Exploring a minibinder against a PilT domain protein

The target is a PilT domain protein from Bacillota. Its site is a mostly helical surface, with hydrophobic side chains bordered by polar and charged ones.

Target sequence: MTIADFLKVYKKIGFDTNIFIAVFAQEPIGARVLPIIDAVGNKETHEIWTSVLAFSECSVRPYREANWNALDQVKLMFQMPNLTAYHIDEEIAEEAAKLRAAYNVKMPDALIAATAIVKGADVLLTNDYELSAIREISVVRLDELCQ

Starting binder, a 94-residue minibinder: GPWEVNPELVLILLKANLKHFRTKYANNPNVEIVIEVRKADPDDRKLEPGGPPPYVIITLDAKHPDGTRTRKEVKSPKMYTEAEAEALLRATLQ

Computed backbone of the complex, before any changes:
């Protein structure tokens, strides 16, 4: 699937933490995420949906290393107008419990997937093979996107 | 190695913020749009050891006819000088 085809099919895109990490750590596969972020920034029809947990997870390493420029970049990402970082409420927490019970995914992963499911995202974008077992939402791995 | 700021990502994110703000008010001539760029000071980064690295704060401000204001503040990592940030803003708002 090309990135262009992905953006044609999916409008409300759930981001797993490892997608953000691939960008901030400048992993080679993270280069595939930049055109997605750019397209979302230019289109009123496209959005990035995630959890406040992803902000927390992305901020750990910048704080640990006192890397204030990296932290500013994380904060700038989460200020993107077409990005929503949802709070974790009881509905999301209950869905996460159901996902963990059904698929044995770790609780952080379950909370992020549950956020996408409860809010009605079109897809969960992830770099984790274990999340592909989830049936309640379309799951696309970053390594499945090419061009 | 430590995470480094990605210039391409920062540009994407700054342009998205500016475009969104401009698009929101483009059709209302009674809304006064003010954009200000300033160099950050130590209080803006209060956990800064050994003095602050220079970075810029961009304030996007819409003054509505009823006297209320809609304001967004964006902190740019050290990728741009104050002058470069102003030039980007002017070009984007055209």
């Amino acid at each position: 699937m090309t990135i262009a085809d992905f953006l044609k099919v999916y409008k409300k895109i759930g981001f797993d933490t490892n997608i953000f990490i691939a960008v901030f750590a400048q992993e080679p596969i993270g280069a595939r995420v930049l055109p997605i972020i750019d397209a979302v920034g230019n289109k009123e029809t496209h959005e990035i949906w995630t959890s406040v947990l992803a902000f927390s997870e992305c901020s750990v390493r910048p704080y640990r290393e006192a890397n204030w420029n990296a932290l500013d970049q994380v904060k700038l990402m989460f200020q993107m107008p077409n990005l929503t970082a949802y709070h974790i409420d009881e509905e999301i927490a209950e869905e996460a419990a159901k996902l963990r019970a059904a698929y044995n995914v770790k609780m952080p992963d379950a909370l992020i997937a549950a956020t996408a499911i409860v809010k009605g995202a079109d897809v969960l974008l992830t770099n984790d093979y274990e999340l592909s077992a989830i049936r309640e939402i379309s799951v696309v791995r970053l390594d499945e996107l090419c061009q | 190695g430590p995470w480094e700021v990605n210039p391409e990502l920062v540009l994407i994110l700054l342009k998205a913020n500016l475009k969104h703000f401009r698009t929101k008010y483009a059709n209302n001539p009674n809304v006064e749009i003010v954009i200000e760029v300033r160099k950050a000071d130590p209080d803006d980064r209060k956990l800064e050891p050994g003095g602050p690295p220079p970075y810029v704060i961009i304030t996007l401000d819409a003054k509505h006819p009823d006297g209320t204001r809609t304001r967004k503040e964006v902190k740019s990592p050290k990728m741009y000088t104050e002058a470069e940030a102003e030039a980007l803003l002017r070009a984007t708002l055209q």

The binder lays its N-terminal loop and first helix across this site. All structures and changes in binding here come from computation, not measurement. Each mutant is built on, and compared with, the best design so far, the incumbent. Residues belong to the binder unless marked as the target's.

1. L9->M changes a first-helix leucine that rests against target V23, F24, L34, I37, Q73 and M77. Under this replacement, predicted affinity holds steady. Methionine gives up target L34 and I37, while V5 and N6 gain hydrogen bonds, possibly in compensation. The incumbent keeps leucine.

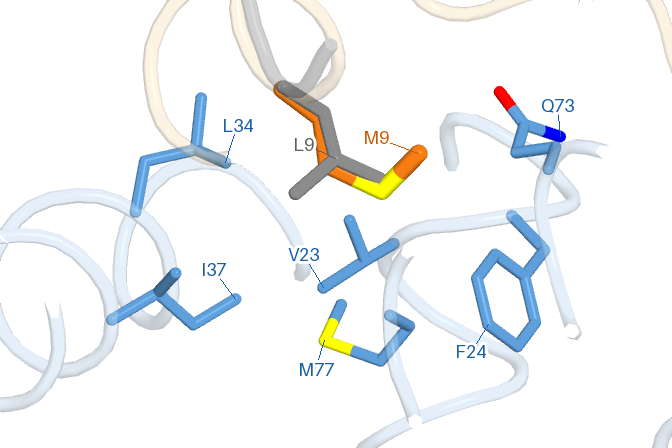
L9->M beside target V23, F24, L34, I37, Q73 and M77, with the old side chain gray, the new one orange and target residues blue. Here and below, any dashes link polar atoms that lie close in one sampled model; a bond that most other predictions lack is treated as absent in the text.

2. N17->Q and K72->E alter a helix residue that grazes target L76, Q79, M80 and P81, and a strand residue that hydrogen-bonds to the backbone of target Q79. Incorporating both is expected to leave affinity about the same. Q17 reaches that backbone and target P81, while positions 72 and 73 let go, perhaps an even trade. Neither is kept.

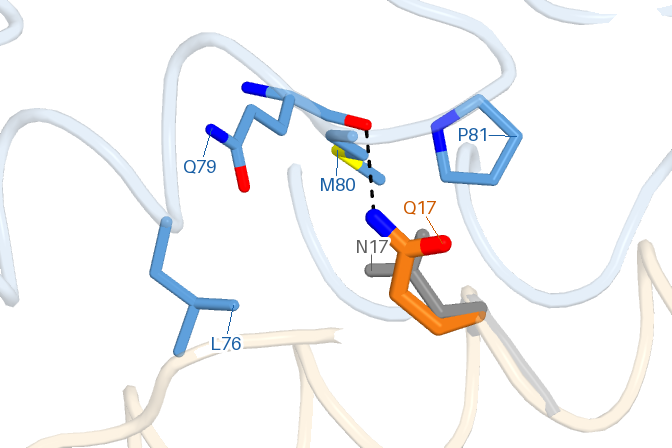
N17->Q with target L76, Q79, M80 and P81.

3. R45->K changes a loop arginine that leans on target W68, hydrogen-bonds to its backbone and forms a salt bridge with target D72. Honestly, this mutant looks like an improvement in the predictions. Yet lysine makes no lasting contact, and I12 slips off target I37 and D38, so the contacts don't explain the gain. It becomes the incumbent.

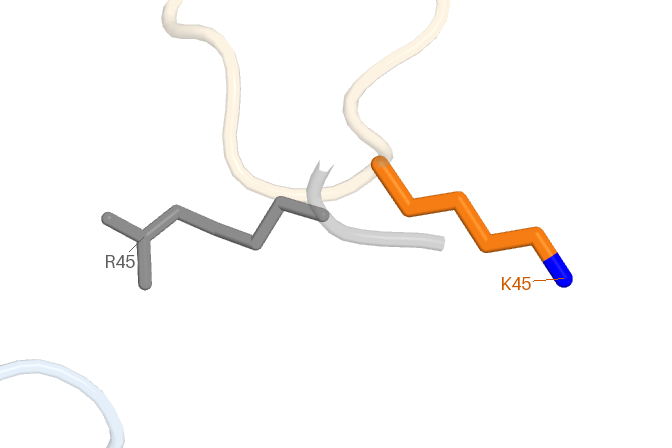
R45->K, with the old binder overlaid on the new pose and no target residue near enough to draw.

4. N17->S and K19->D change helix residues that respectively touch target P81 and hydrogen-bond to the backbone of target N42. This mutant is predicted to bind far more weakly than the incumbent. Both new side chains only brush their partners, and hydrogen bonds from I12, A16 and H20 disappear. Aspartate may sit poorly near the target's acidic E44, though the replacements aren't separated. Both are dropped.

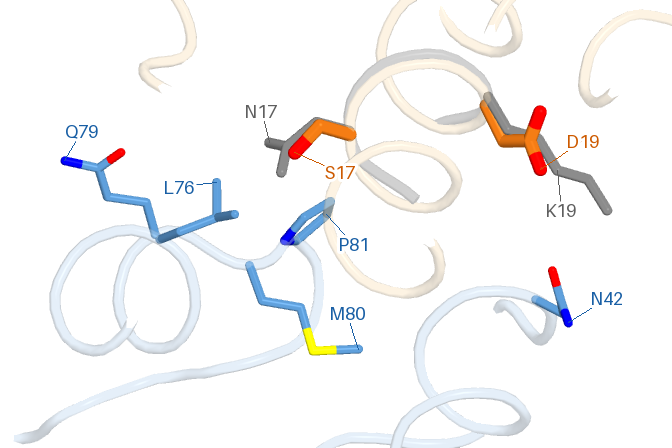
N17->S and K19->D with target N42, L76, Q79, M80 and P81.

5. N6->P alters the loop just before the first helix, where asparagine lies against target Q26 and its backbone hydrogen-bonds to target Q73. Applied to this binder, it is predicted to be very detrimental. Proline still touches target Q26, but the hydrogen bond is gone, plausibly because proline has no backbone NH to donate. Asparagine stays.

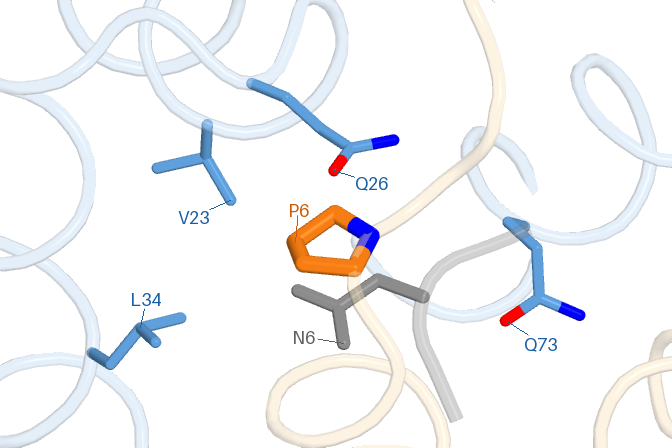
N6->P with target V23, Q26, L34 and Q73.

6. A16->P and E73->D change a helix alanine nestled against target G41 and a strand glutamate, whose backbones hydrogen-bond to target N42 and Q79 respectively. Under this pair, computed affinity falls sharply. Both bonds vanish, although P16 still meets target G41. Proline may distort the helix, but the aspartate could contribute too. Neither survives.

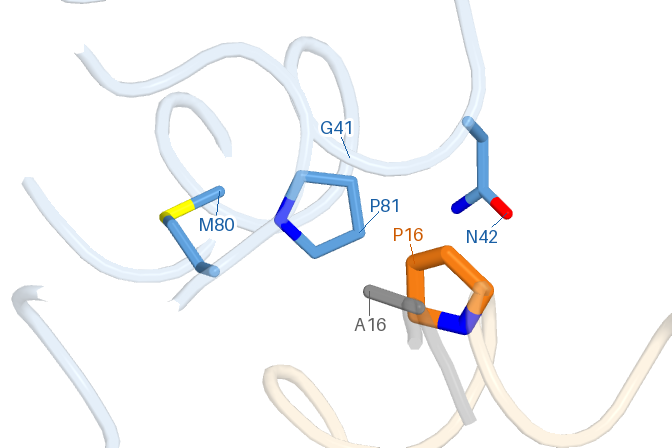
A16->P with target G41, N42, M80 and P81.

7. N17->F and H20->K replace two helix residues that touch target P81, with the histidine also hydrogen-bonding to target E44. Incorporating them is predicted to reduce affinity greatly. F17 spreads over target L76, Q79, M80 and P81, but K20 loses target E44, and L9 and L14 lose hydrophobic contacts. The bulky ring may unseat the helix, though lysine could share the blame. The incumbent stands.

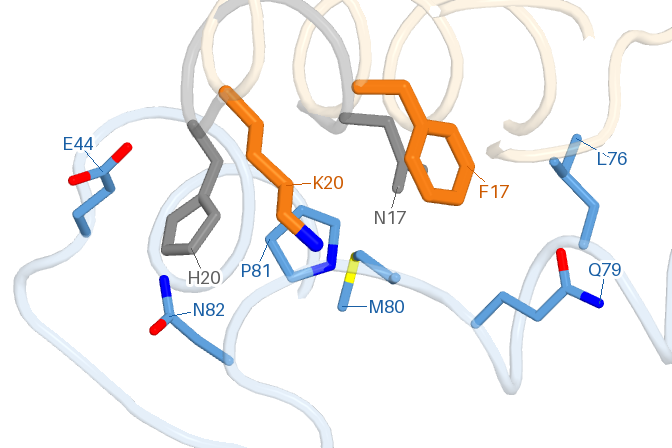
N17->F and H20->K with target E44, L76, Q79, M80, P81 and N82.

8. K75->N changes a third-strand lysine that only skims target L76 and Q79. As modelled, this mutant looks like a big step backward. Asparagine makes no persistent contact, and N17, H20 and K72 lose interactions. Since the lysine touched so little, the cause may be indirect, perhaps asparagine's poorer fit in a strand. Lysine stays.

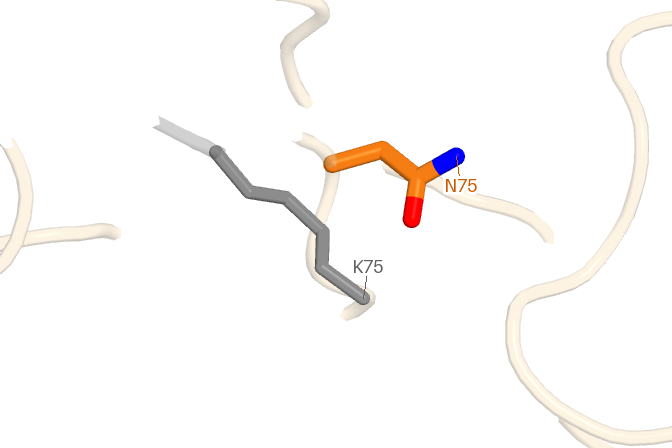
K75->N, with the old binder overlaid on the new pose and no target residue within drawing range.

9. E32->R and T59->I sit in the first and second strands, neither in steady contact with the target. This mutant is computed to bind more strongly than the incumbent. The new side chains also stay off the target, while I12 regains target I37 and D38, and H20 and K72 lose hydrogen bonds. The contacts offer no clear explanation, though isoleucine suits strands and might steady the fold. Both carry forward.

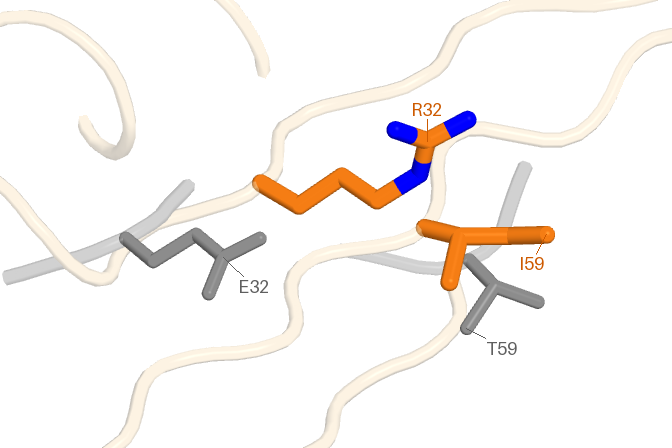
E32->R and T59->I, with the old binder overlaid on the new pose and no target residue close enough to show.

10. H20->F and M79->P change the helix histidine against target P81 and a loop methionine with no stable target contact. Applied together, they are predicted to harm binding severely. F20 keeps target P81 and P79 grazes target N69, but K19, E73 and K78 lose hydrogen bonds. This mutant alone cannot show which replacement is responsible, and it is discarded.

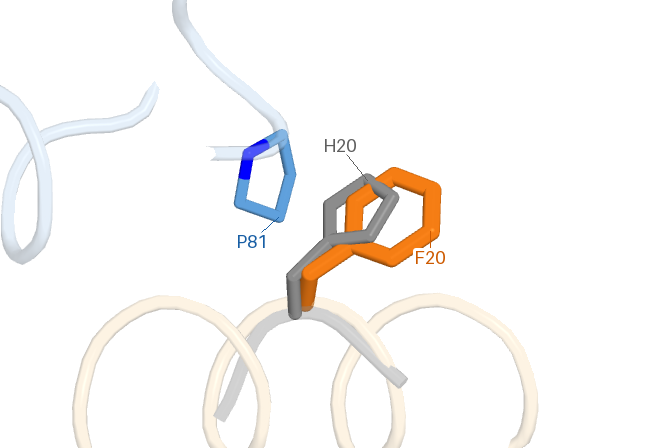
H20->F with target P81.

11. L13->I and N17->S alter helix residues that respectively press against target L76, M77 and M80 and skim the patch around target P81. Under these replacements, expected affinity barely moves. Isoleucine preserves leucine's partners, and serine just brushes target P81. Serine's apparent harmlessness here points toward K19->D as the problem in mutant 4, although the background differs. Neither is adopted.

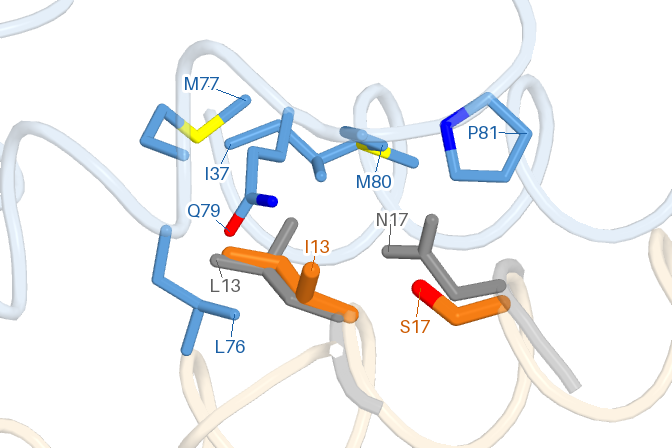
L13->I and N17->S with target I37, L76, M77, Q79, M80 and P81.

12. P54->W and M79->P change a second-strand proline and the loop methionine, both without a steady hold on the target. Incorporating them is predicted to boost affinity. W54 stays off the target and P79 grazes target N69. Elsewhere, N6, I12 and K19 gain contacts with target V23, L34 and N42 respectively, while E73 and K78 lose hydrogen bonds. The benefit is probably indirect and can't be assigned to either replacement, but it casts suspicion on H20->F in mutant 10. This is the new incumbent.

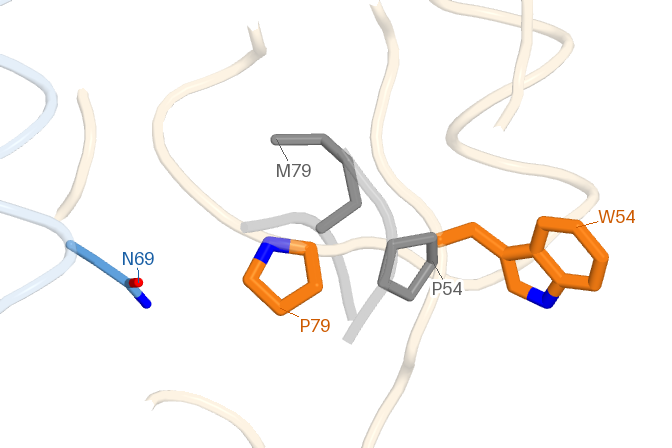
M79->P and P54->W with target N69.

13. I12->D and K46->R change a helix isoleucine lying on target L34, I37 and D38, and a loop lysine that touches target W68 and N69 and salt-bridges to target D72. Honestly, the prediction looks like a wash. D12 loses its hold, and R46 keeps target W68 but trades the salt bridge for a position near the like-charged target K75. New contacts from V10, A16 and H20 may offset this. Neither is kept.

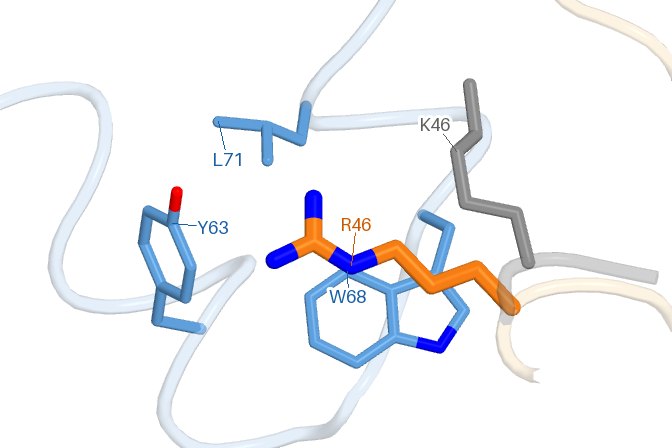
K46->R with target Y63, W68 and L71, the old binder overlaid on the new pose.

14. P2->D and I12->E change a loop proline that grazes target R61, E65 and N67, along with that same isoleucine. This mutant is predicted to bind about as strongly as the incumbent. D2 brushes target F24, A25 and Q26. E12 approaches the like-charged target D38 but hydrogen-bonds to target N42, which may balance the repulsion. The incumbent remains.

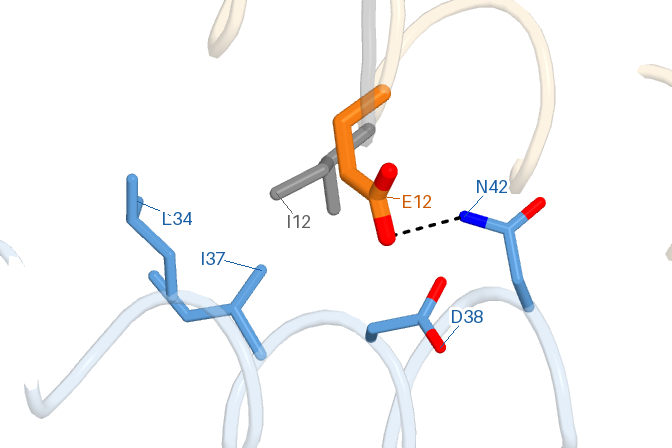
I12->E with target L34, I37, D38 and N42.

15. P2->G and I12->V shrink the same lightly touching proline and the isoleucine on target L34, I37 and D38. Applied to this binder, they are predicted to be neutral. Glycine barely reaches the target, and valine keeps target I37 and D38. With acids also tolerated, neither position seems demanding. Both are set aside.

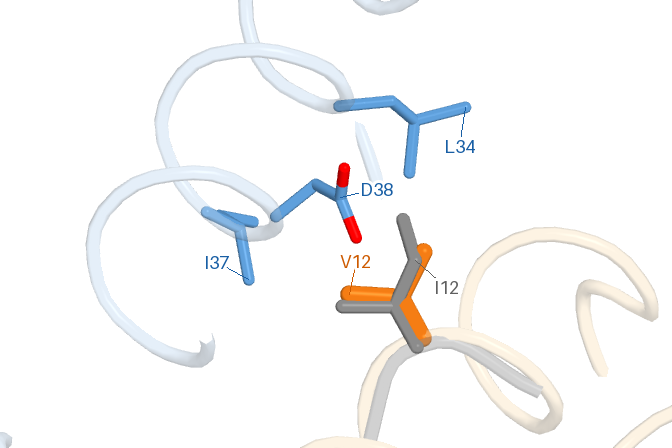
I12->V with target L34, I37 and D38.

16. K19->T changes the helix lysine that rests on target N42 and hydrogen-bonds to its backbone. Under this replacement, modelled affinity is essentially unchanged. Threonine only grazes target N42 and E44, so the hydrogen bond seems dispensable, and aspartate's charge becomes a likelier explanation for mutant 4. Lysine is retained.

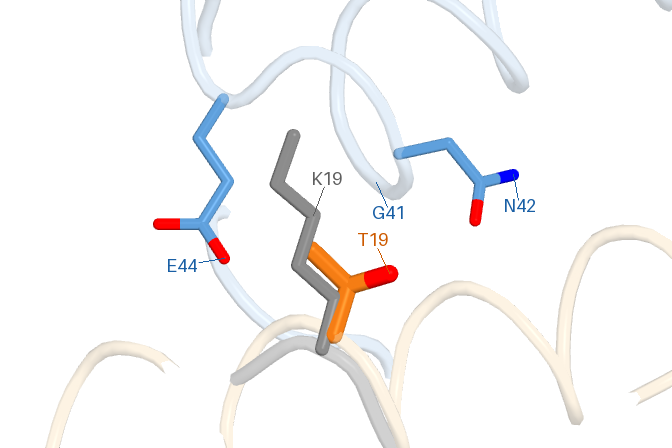
K19->T with target G41, N42 and E44.

The best design overall is mutant 12, carrying E32->R, R45->K, P54->W, T59->I and M79->P. Its modelled interface is confident, and it is predicted to bind far better than the start, although none of those side chains steadily touches the target.

Final sequence: GPWEVNPELVLILLKANLKHFRTKYANNPNVRIVIEVRKADPDDKKLEPGGPPWYVIIILDAKHPDGTRTRKEVKSPKPYTEAEAEALLRATLQ

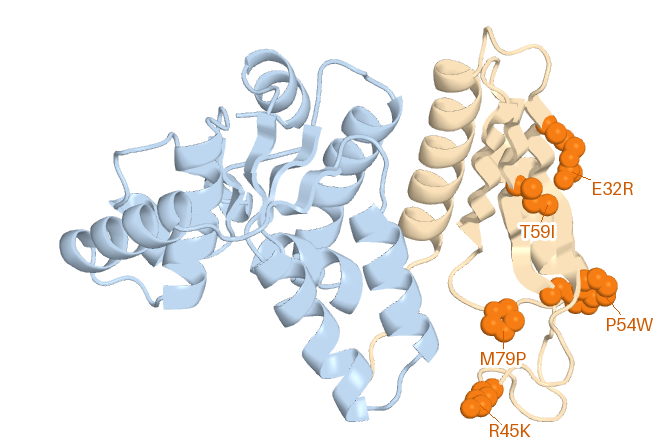
The final complex, with the target pale blue, the binder pale orange and side chains differing from the start as orange spheres.

So what does this target want? The predictions favor a hydrophobic core: W3, never varied, among target I21, F24, A25, R61, P62 and A70; leucine or methionine at 9 against target V23, F24 and M77; and leucine or isoleucine at 13 against target L76, M77 and M80. Backbone hydrogen bonds from G1, W3, E4 and N6 hold the loop, while K46 pairs with target D72.

They also favor keeping A16, H20 and K75, and a modest polar residue at 17. Positions 2 and 12 are forgiving, and 19 accepts lysine or threonine. Avoid proline at 6 and asparagine at 75. Proline at 16, phenylalanine at 17 or 20, lysine at 20 and aspartate at 19 or 73 are suspect, though seen only in pairs. Finally, look beyond the contact surface, where the predicted gains mostly arise.